# Side-chain swaps in a minibinder for a BON domain-containing protein

The target is a BON domain-containing protein from Pseudomonadota.

Target sequence: MVHDGDASNTGINKRDRDDNTLTPMDQMNNPADLKITQEIRQALMKDEFSMDAKNIKVITRNGAVTLRGPVKTAAERESISALVKAMPGIKSIDNQLQVK

Starting binder sequence: SSKKAQAIREKTMKKFEALVKEGKDDDENLGKLAEELIKELEKVLPSPSELFKDLNEFEKELKKFAAENGIPYEVADRFMEDVVDQFVILLIQ

Computed backbone of the complex, before any changes:
Amino acid sequence: MVHDGDASNTGINKRDRDDNTLTPMDQMNNPADLKITQEIRQALMKDEFSMDAKNIKVITRNGAVTLRGPVKTAAERESISALVKAMPGIKSIDNQLQVK
Amino acid sequence: SSKKAQAIREKTMKKFEALVKEGKDDDENLGKLAEELIKELEKVLPSPSELFKDLNEFEKELKKFAAENGIPYEVADRFMEDVVDQFVILLIQ
Repeated sequence: MVHDGDASNTGINKRDRDDNTLTPMDQMNNPADLKITQEIRQALMKDEFSMDAKNIKVITRNGAVTLRGPVKTAAERESISALVKAMPGIKSIDNQLQVK
Repeated sequence: SSKKAQAIREKTMKKFEALVKEGKDDDENLGKLAEELIKELEKVLPSPSELFKDLNEFEKELKKFAAENGIPYEVADRFMEDVVDQFVILLIQ
């Protein structure tokens, strides 16, 4: 990806080459992916999770779950990872959670 | 209603652009903007089904807007991830 701000590098051509990559809205059109994300979000609403954990980003694309945002402790990061791994239909986890 | 939703989407894209150009497009600011978008659209659209349709349009508009304004695709894609996440939060309430 380009970070230099050059308009020619905004990816008009590069975006056309990402046609095998699911978009965020594709999650909403895939019932299995949507169900996975909804179940993760519901599990995170439990009182045992910090307010930061309740606000992490959860995106599921063709069974691949991405987790982003801050969490309170390493134990919490691991608890969320274990929760996600237990979900039916999970193919992979990209755990980008960061301990505050 | 449809014109109000369009105005909200356009306002959101301008705010998104401002955050990016000012170097303030961190997870916190983009997440807050995504939350604002969903809440505002919910107020003017009659159902989650209509909101879903509106967000499909927003994704197309956002991609075009980002390309036209020199915003990297990954930044726009990441913001759209925040928007979808907020919509899912709405659906489970």

All structures and changes in binding described here are computed, not measured in the laboratory.

## Trial 1: Tyr73Arg, Glu81Val and Ile89Gln

Bearing Tyr73Arg, Glu81Val and Ile89Gln, the binder is predicted to bind less strongly than the starting design, which remains the current lead. All three positions lie in binder helix 4. Before the swaps, Tyr73 rests against target Arg15 and Ile89 against target Arg41, while Glu81 touches target Pro24 and Ile59 and forms salt bridges with target Arg61 and Arg68. The variant cannot be placed reliably on the target, so its contacts cannot show which swap is responsible.

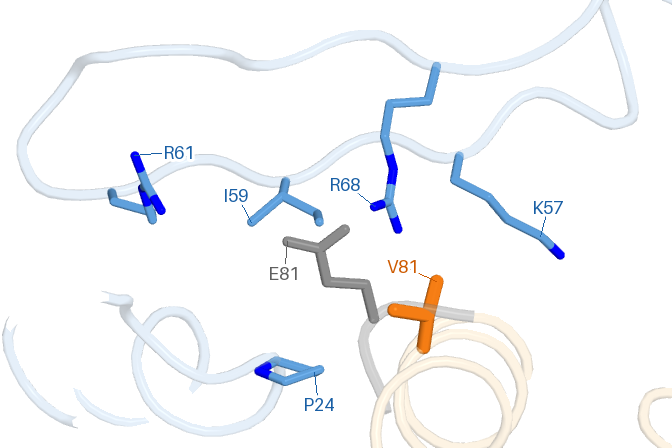
Glu81Val, with the old side chain in gray, the new one in orange, and target Pro24, Lys57, Ile59, Arg61 and Arg68 in blue. Throughout, dashed lines are the polar contacts of just the one model drawn; the description keeps to bonds found in a majority of the models.

## Trial 2: Asp85Gln

For Asp85Gln, predicted binding is about steady, and the swap is not kept. In helix 4, Asp85 forms a salt bridge with target Arg41 and a hydrogen bond to the backbone of target Val58. The longer, neutral glutamine gives up the bridge but bonds to the target backbone from Asn55 through Val58. Nearby, binder Asp82 loses its bridge to target Arg68. The gains and losses appear to cancel.

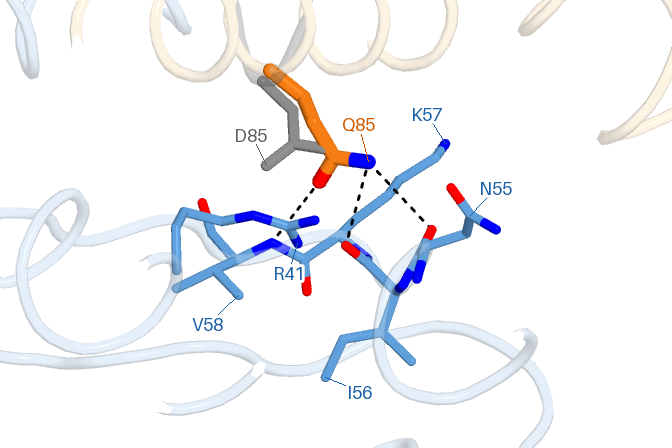
Asp85Gln beside target Arg41 and the stretch from Asn55 to Val58.

## Trial 3: Phe52Lys, Glu74Ala and Glu81Leu

The binder is altered by Phe52Lys, Glu74Ala and Glu81Leu. Its modelled grip stays much as it was, and the current lead stands. In helix 3, Phe52 lies against target Met25 and Met28; lysine retains only Met28, adding a hydrogen bond to its backbone. Binder position 74 makes no lasting contact in either form. Leu81 still touches target Pro24 and Ile59 but cannot form glutamate's salt bridges, suggesting that these are dispensable, unless another swap compensates.

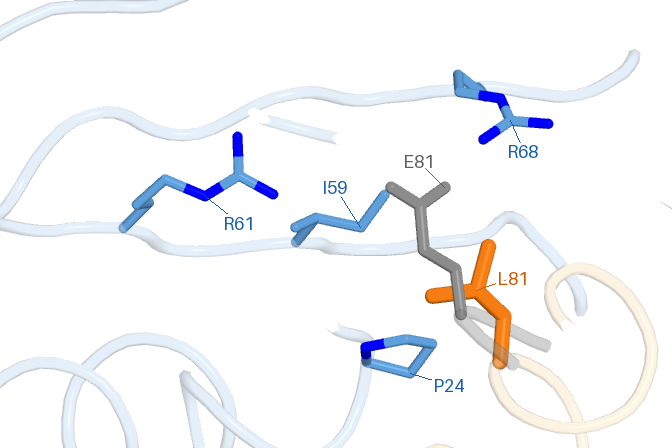
Glu81Leu among target Pro24, Ile59, Arg61 and Arg68.

## Trial 4: Leu55Pro, Glu81Arg and Val84Ala

In the variant with Leu55Pro, Glu81Arg and Val84Ala, the computed interaction is weakened, and the swaps are dropped. Binder Leu55 and Val84 originally both touch target Met25, with Val84 also reaching target Pro24, Met28 and Ile59. No dependable arrangement emerges for the variant. Any swap could contribute: proline tends to break helices, arginine brings positive charge toward the target's arginines, and alanine fills less space than valine.

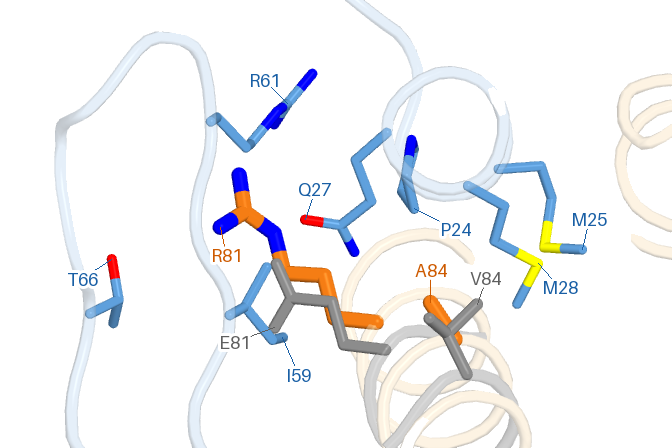
Glu81Arg and Val84Ala near target Pro24, Met25, Met28, Ile59 and Arg61.

## Trial 5: Arg78Glu

Bearing Arg78Glu, the binder is expected to bind with roughly unchanged strength, so the current lead stays. Arg78, in helix 4, sits close to the like-charged target Arg68. Glutamate removes that pairing and forms a salt bridge with target Lys57, while binder Asp82 switches its bridge from target Arg68 to Lys57. The charges look better matched, but the rearrangement brings no clear benefit.

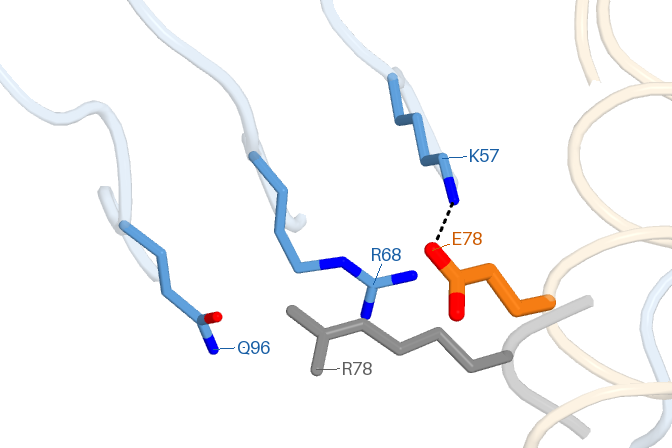
Arg78Glu with target Lys57, Arg68 and Gln96.

## Trial 6: Gly31Arg, Asp85Gln and Ile92Val

For Gly31Arg, Asp85Gln and Ile92Val together, predicted binding is higher, and this variant becomes the current lead. In helix 2, Gly31 only grazes target Lys57, whereas arginine reaches target Asn55. Gln85 replaces the salt bridge to target Arg41 with packing and keeps the backbone bond to target Val58. Val92 retains target Gln38 and adds Arg41. Binder Glu81 and Asp82 also gain bridges to target Lys57.

Asp85Gln alone makes little difference in trial 2, so the gain probably involves the other swaps or their combination.

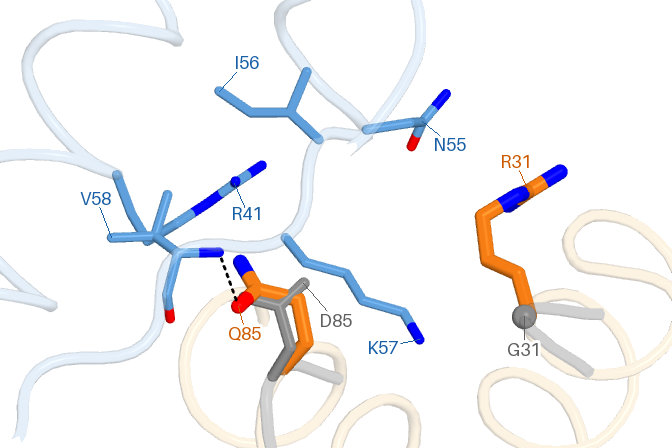
Asp85Gln and Gly31Arg with target Arg41, Asn55, Ile56, Lys57 and Val58.

## Trial 7: Asp82Leu

The binder is altered by Asp82Leu. Its predicted grip is thereby loosened, and aspartate is retained. This helix 4 residue forms a salt bridge with target Lys57, against which leucine can only pack. Binder Asp27 picks up a bridge to that lysine, but binder Gln85 loses its backbone bond to target Val58, and binder Ile89 leaves target Arg41. The original charge pair may help hold the helix in position.

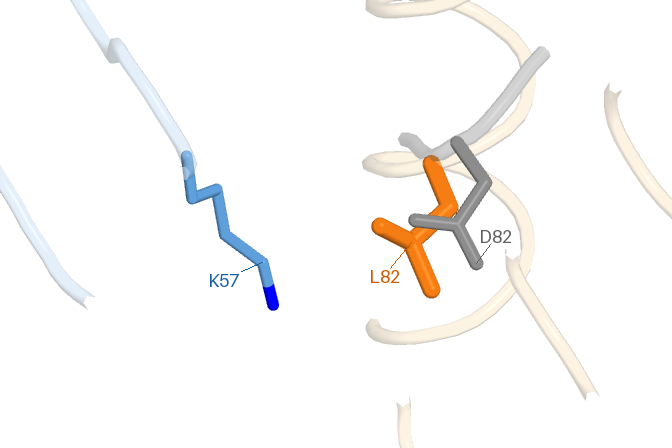
Asp82Leu next to target Lys57.

## Trial 8: Glu59Met, Glu81Trp and Gln85Val

In the variant with Glu59Met, Glu81Trp and Gln85Val, the modelled interaction is greatly weakened, and none of the swaps is kept. In the current lead, Glu59 of helix 3 hydrogen-bonds to target Thr23 and the backbone of target Met25. Binder Glu81 bridges to target Lys57, Arg61 and Arg68, and binder Gln85 bonds to target Val58. The replacements cannot reproduce this polar network, a plausible cause, though the variant yields no trustworthy complex to inspect.

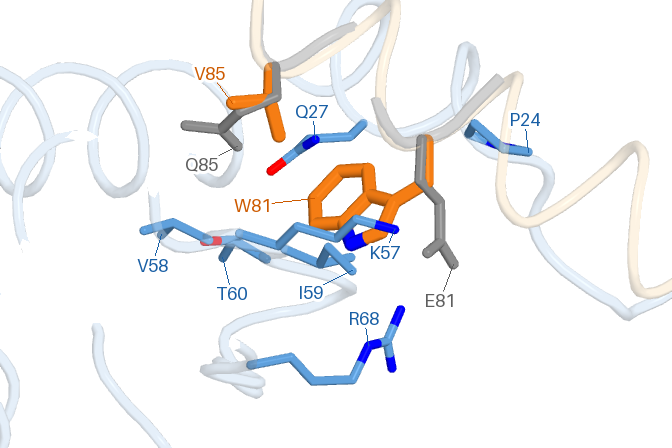
Glu81Trp and Gln85Val, laid onto the earlier design's pose, near target Pro24, Lys57, Val58, Ile59 and Arg68.

## Trial 9: Asn56Leu, Glu59His and Val88Glu

Bearing Asn56Leu, Glu59His and Val88Glu, the binder is predicted to bind far less strongly, leaving the current lead in place. Beforehand, binder Asn56 brushes target Met25 and Asn29, binder Glu59 makes its two hydrogen bonds, and Val88 of helix 4 nestles among target Met28, Thr37, Gln38 and Arg41. Burying a charge there could be costly, as could losing the bonds. The variant's placement is uncertain, and these effects cannot be separated.

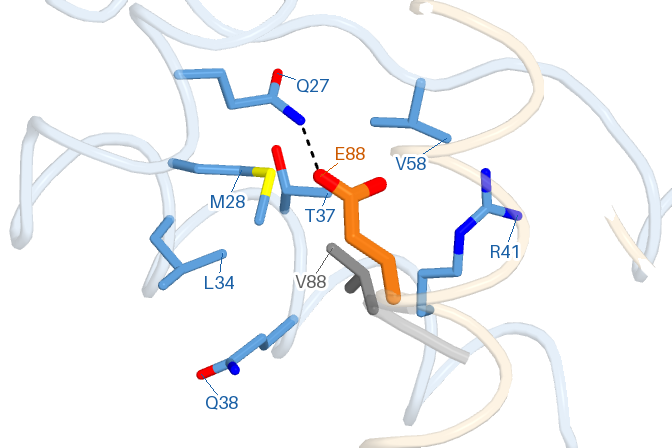
Val88Glu surrounded by target Met28, Leu34, Thr37, Gln38 and Arg41.

## Trial 10: Glu81His

For Glu81His, computed binding is much lower, and glutamate stays. Glu81 touches target Pro24 and Ile59 and pairs with three basic target residues, whereas the histidine variant finds no convincing position. Lost charge is unlikely to be the whole explanation, since leucine is tolerated alongside other swaps in trial 3. A rigid, polar ring may simply fit this site poorly.

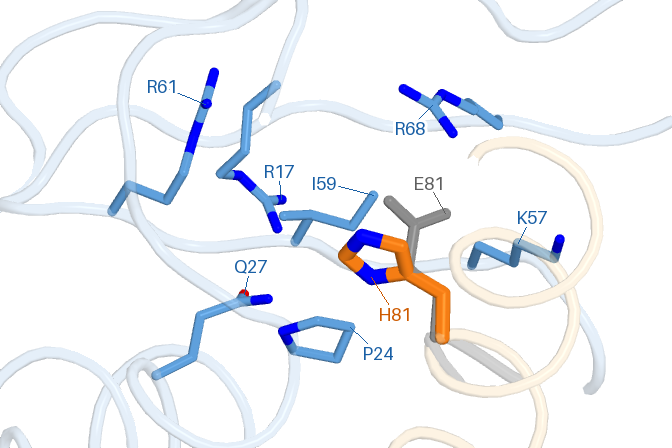
Glu81His amid target Pro24, Lys57, Ile59, Arg61 and Arg68.

## Trial 11: Phe52His

The binder is altered by Phe52His. Its predicted grip is thereby tightened, giving a new current lead. Phenylalanine offers only packing, against target Met25 and Met28. Histidine keeps a ring against target Met28 and hydrogen-bonds to that residue's backbone and to target Asn29. Binder Asn56 also gains a bond to Asn29, and binder Gln85 one to the backbone of target Ile56. The site facing His52 seems to reward a ring that can both pack and bond.

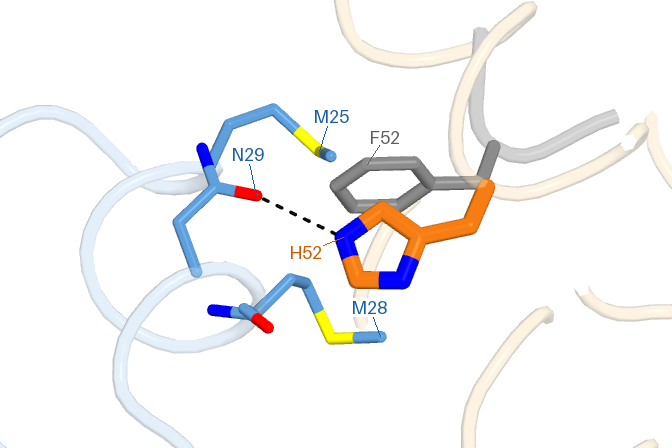
Phe52His beside target Met25, Met28 and Asn29.

## Trial 12: Asn56Leu, Lys63Asn and Gln93Phe

In the variant with Asn56Leu, Lys63Asn and Gln93Phe, the predicted interaction is sharply weakened, and the swaps are discarded. Leu56 exchanges the hydrogen bond to target Asn29 for contact with target Met25. Shortening Lys63 removes its contact with target Thr23, leaving a glancing approach to target Arg17. The binder's terminal residue 93 touches target Met45 either way. The two helix 3 losses offer a likely explanation, but neither is tested alone.

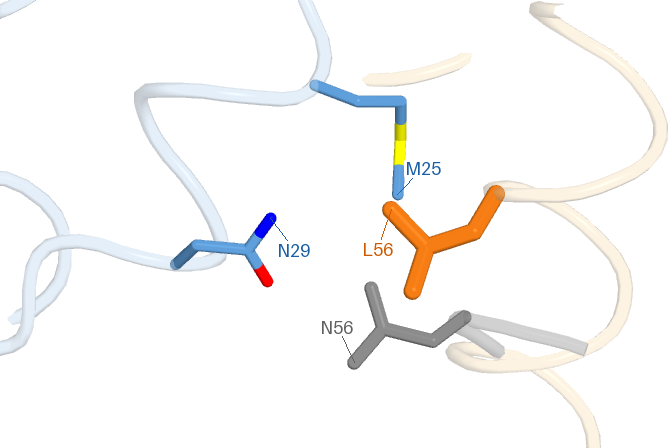
Asn56Leu with target Met25 and Asn29.

## Trial 13: Arg78Glu

Bearing Arg78Glu, the binder is now predicted to bind more strongly and becomes the current lead. Arg78 scarcely reaches target Lys57, while glutamate forms salt bridges with both Lys57 and Arg68 of the target, taking them over from binder Glu81. Binder Gln85 gains a hydrogen bond to target Arg41 and loses the one to target Ile56.

In trial 5, the same swap bridges only to Lys57 and has little effect. The intervening swaps may let it reach both partners, illustrating how a swap's value can depend on the surrounding sequence.

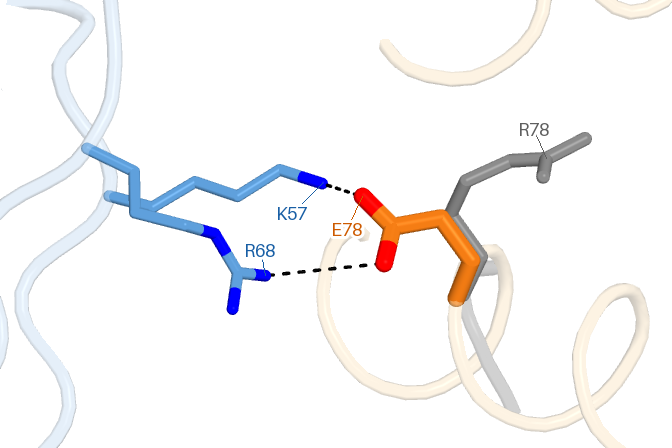
Arg78Glu with target Lys57 and Arg68.

## Trial 14: Glu59Ile

For Glu59Ile, modelled binding is lower, and the swap is set aside. Isoleucine touches target Met25 and Met28 but cannot make glutamate's hydrogen bonds to target Thr23 and the Met25 backbone. Binder Leu55 and Met80 also lose contact with target Met25, and binder Val88 with target Met28. The bonds may therefore align the neighboring hydrophobic packing.

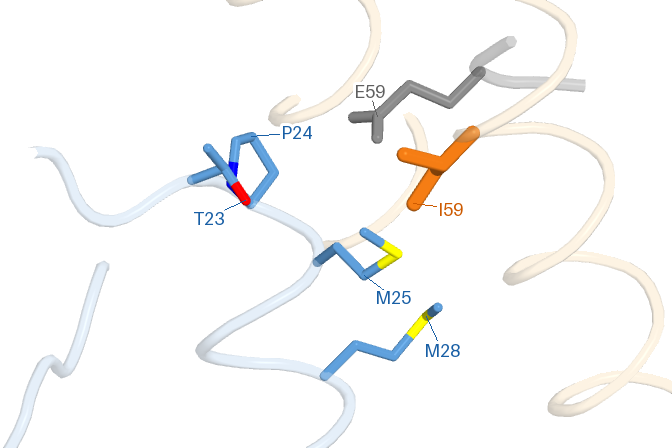
Glu59Ile near target Thr23, Pro24, Met25 and Met28.

## Trial 15: Glu81Leu

The binder is altered by Glu81Leu. Its computed grip is essentially unchanged, and the current lead keeps glutamate. Both side chains lie against target Pro24 and Ile59. With binder Glu78 now supplying the nearby salt bridges, position 81 appears to contribute mainly packing, which leucine can also provide.

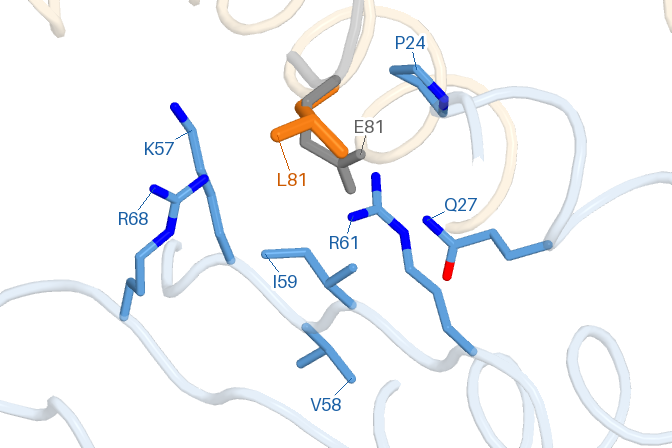
Glu81Leu with target Pro24, Lys57, Ile59, Arg61 and Arg68.

## Trial 16: Lys64Ala

In the Lys64Ala variant, the predicted interaction is about the same, and the swap is not carried forward. Neither side chain at this helix 3 position makes persistent contact with the target, which probably explains the indifference.

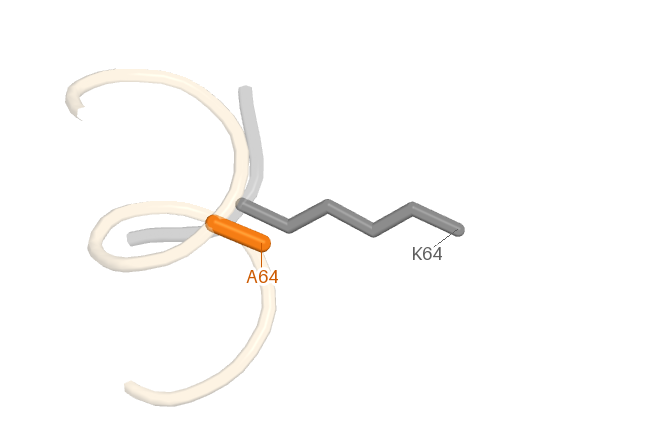
Lys64Ala, with no target residue near enough to be drawn.

## Trial 17: Leu91Ala

Bearing Leu91Ala, the binder is expected to bind less strongly, so leucine stays. In helix 4, Leu91 lightly brushes target Met28, Leu34 and Gln38, while alanine only skims Gln38. Such faint contacts do not readily explain the loss, although leucine may help shield the adjacent interface from water.

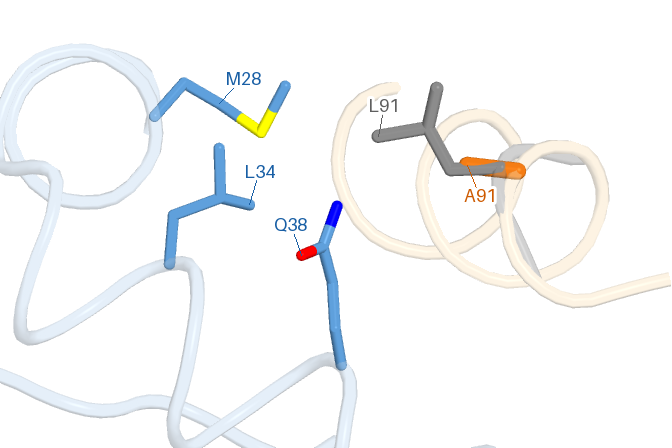
Leu91Ala facing target Met28, Leu34 and Gln38.

## Trial 18: Glu81Phe, Val84Gln and Gln85Asn

For Glu81Phe, Val84Gln and Gln85Asn, predicted binding is far lower, and the current lead stands. Phe81 keeps target Pro24 and Ile59 and adds Lys57. Gln84 leaves target Pro24 but hydrogen-bonds to target Gln27 and the Val58 backbone. Asn85 retains bonds to target Arg41 and Val58 and adds one to the Ile56 backbone. These plentiful contacts do not account for the decline. A bulky ring at binder position 81 or a buried amide at 84 might carry a hidden cost.

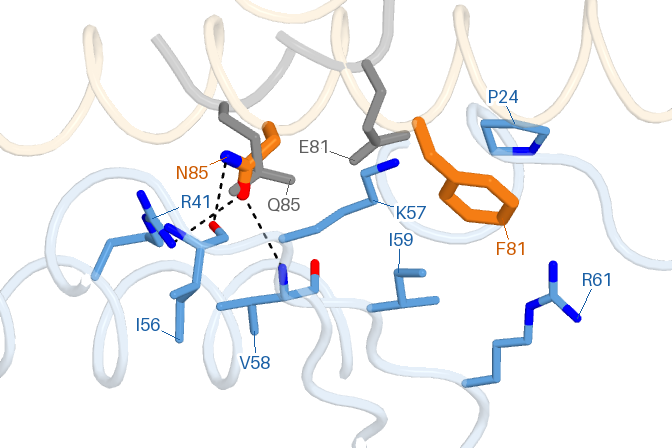
Glu81Phe and Gln85Asn with target Pro24, Arg41, Ile56, Lys57, Val58 and Ile59.

## The final design and what the predictions favor

The best design comes from trial 13 and carries Gly31Arg, Phe52His, Arg78Glu, Asp85Gln and Ile92Val. It is predicted to bind far better than the starting design, with a confidently modelled interface.

Final binder sequence: SSKKAQAIREKTMKKFEALVKEGKDDDENLRKLAEELIKELEKVLPSPSELHKDLNEFEKELKKFAAENGIPYEVADEFMEDVVQQFVILLVQ

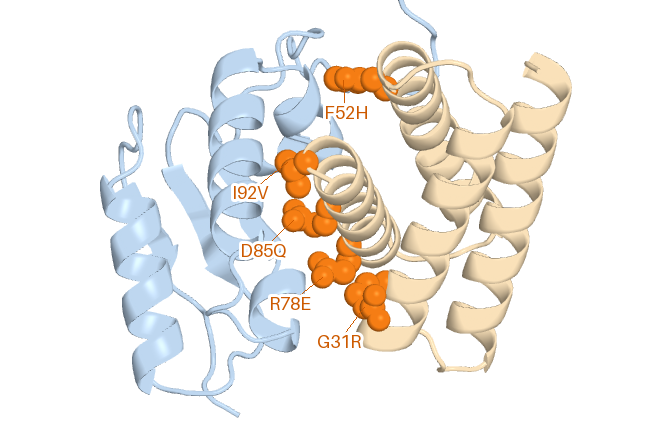
The final complex, with the target in pale blue, the binder in pale orange and the side chains that differ from the start as orange spheres.

The predictions favor an interface carried by binder helices 3 and 4. Hydrophobic Leu55, Met80, Val84 and Phe87 cover the target's Pro24, Met25 and Met28 patch, while binder Val88, Ile89 and Val92 pack around target Gln38 and Arg41. At binder position 91, leucine is preferred to alanine.

Around this packing, the predictions favor specific polar partners: His52 and Asn56 for target Asn29, Glu59 for target Thr23 and the Met25 backbone, and Gln85 for target Arg41 and the Val58 backbone. Acidic side chains at binder positions 78 and 82 suit the basic patch of target Lys57 and Arg68. Binder position 81 accepts glutamate or leucine.

The predictions argue against histidine at binder position 81 and against hydrophobic replacements for Glu59 or Asp82. Other rings at 81, proline at 55, leucine at 56, a small or polar residue at 84 and a charge at 88 also warrant caution, though each is tested only in combination with other swaps.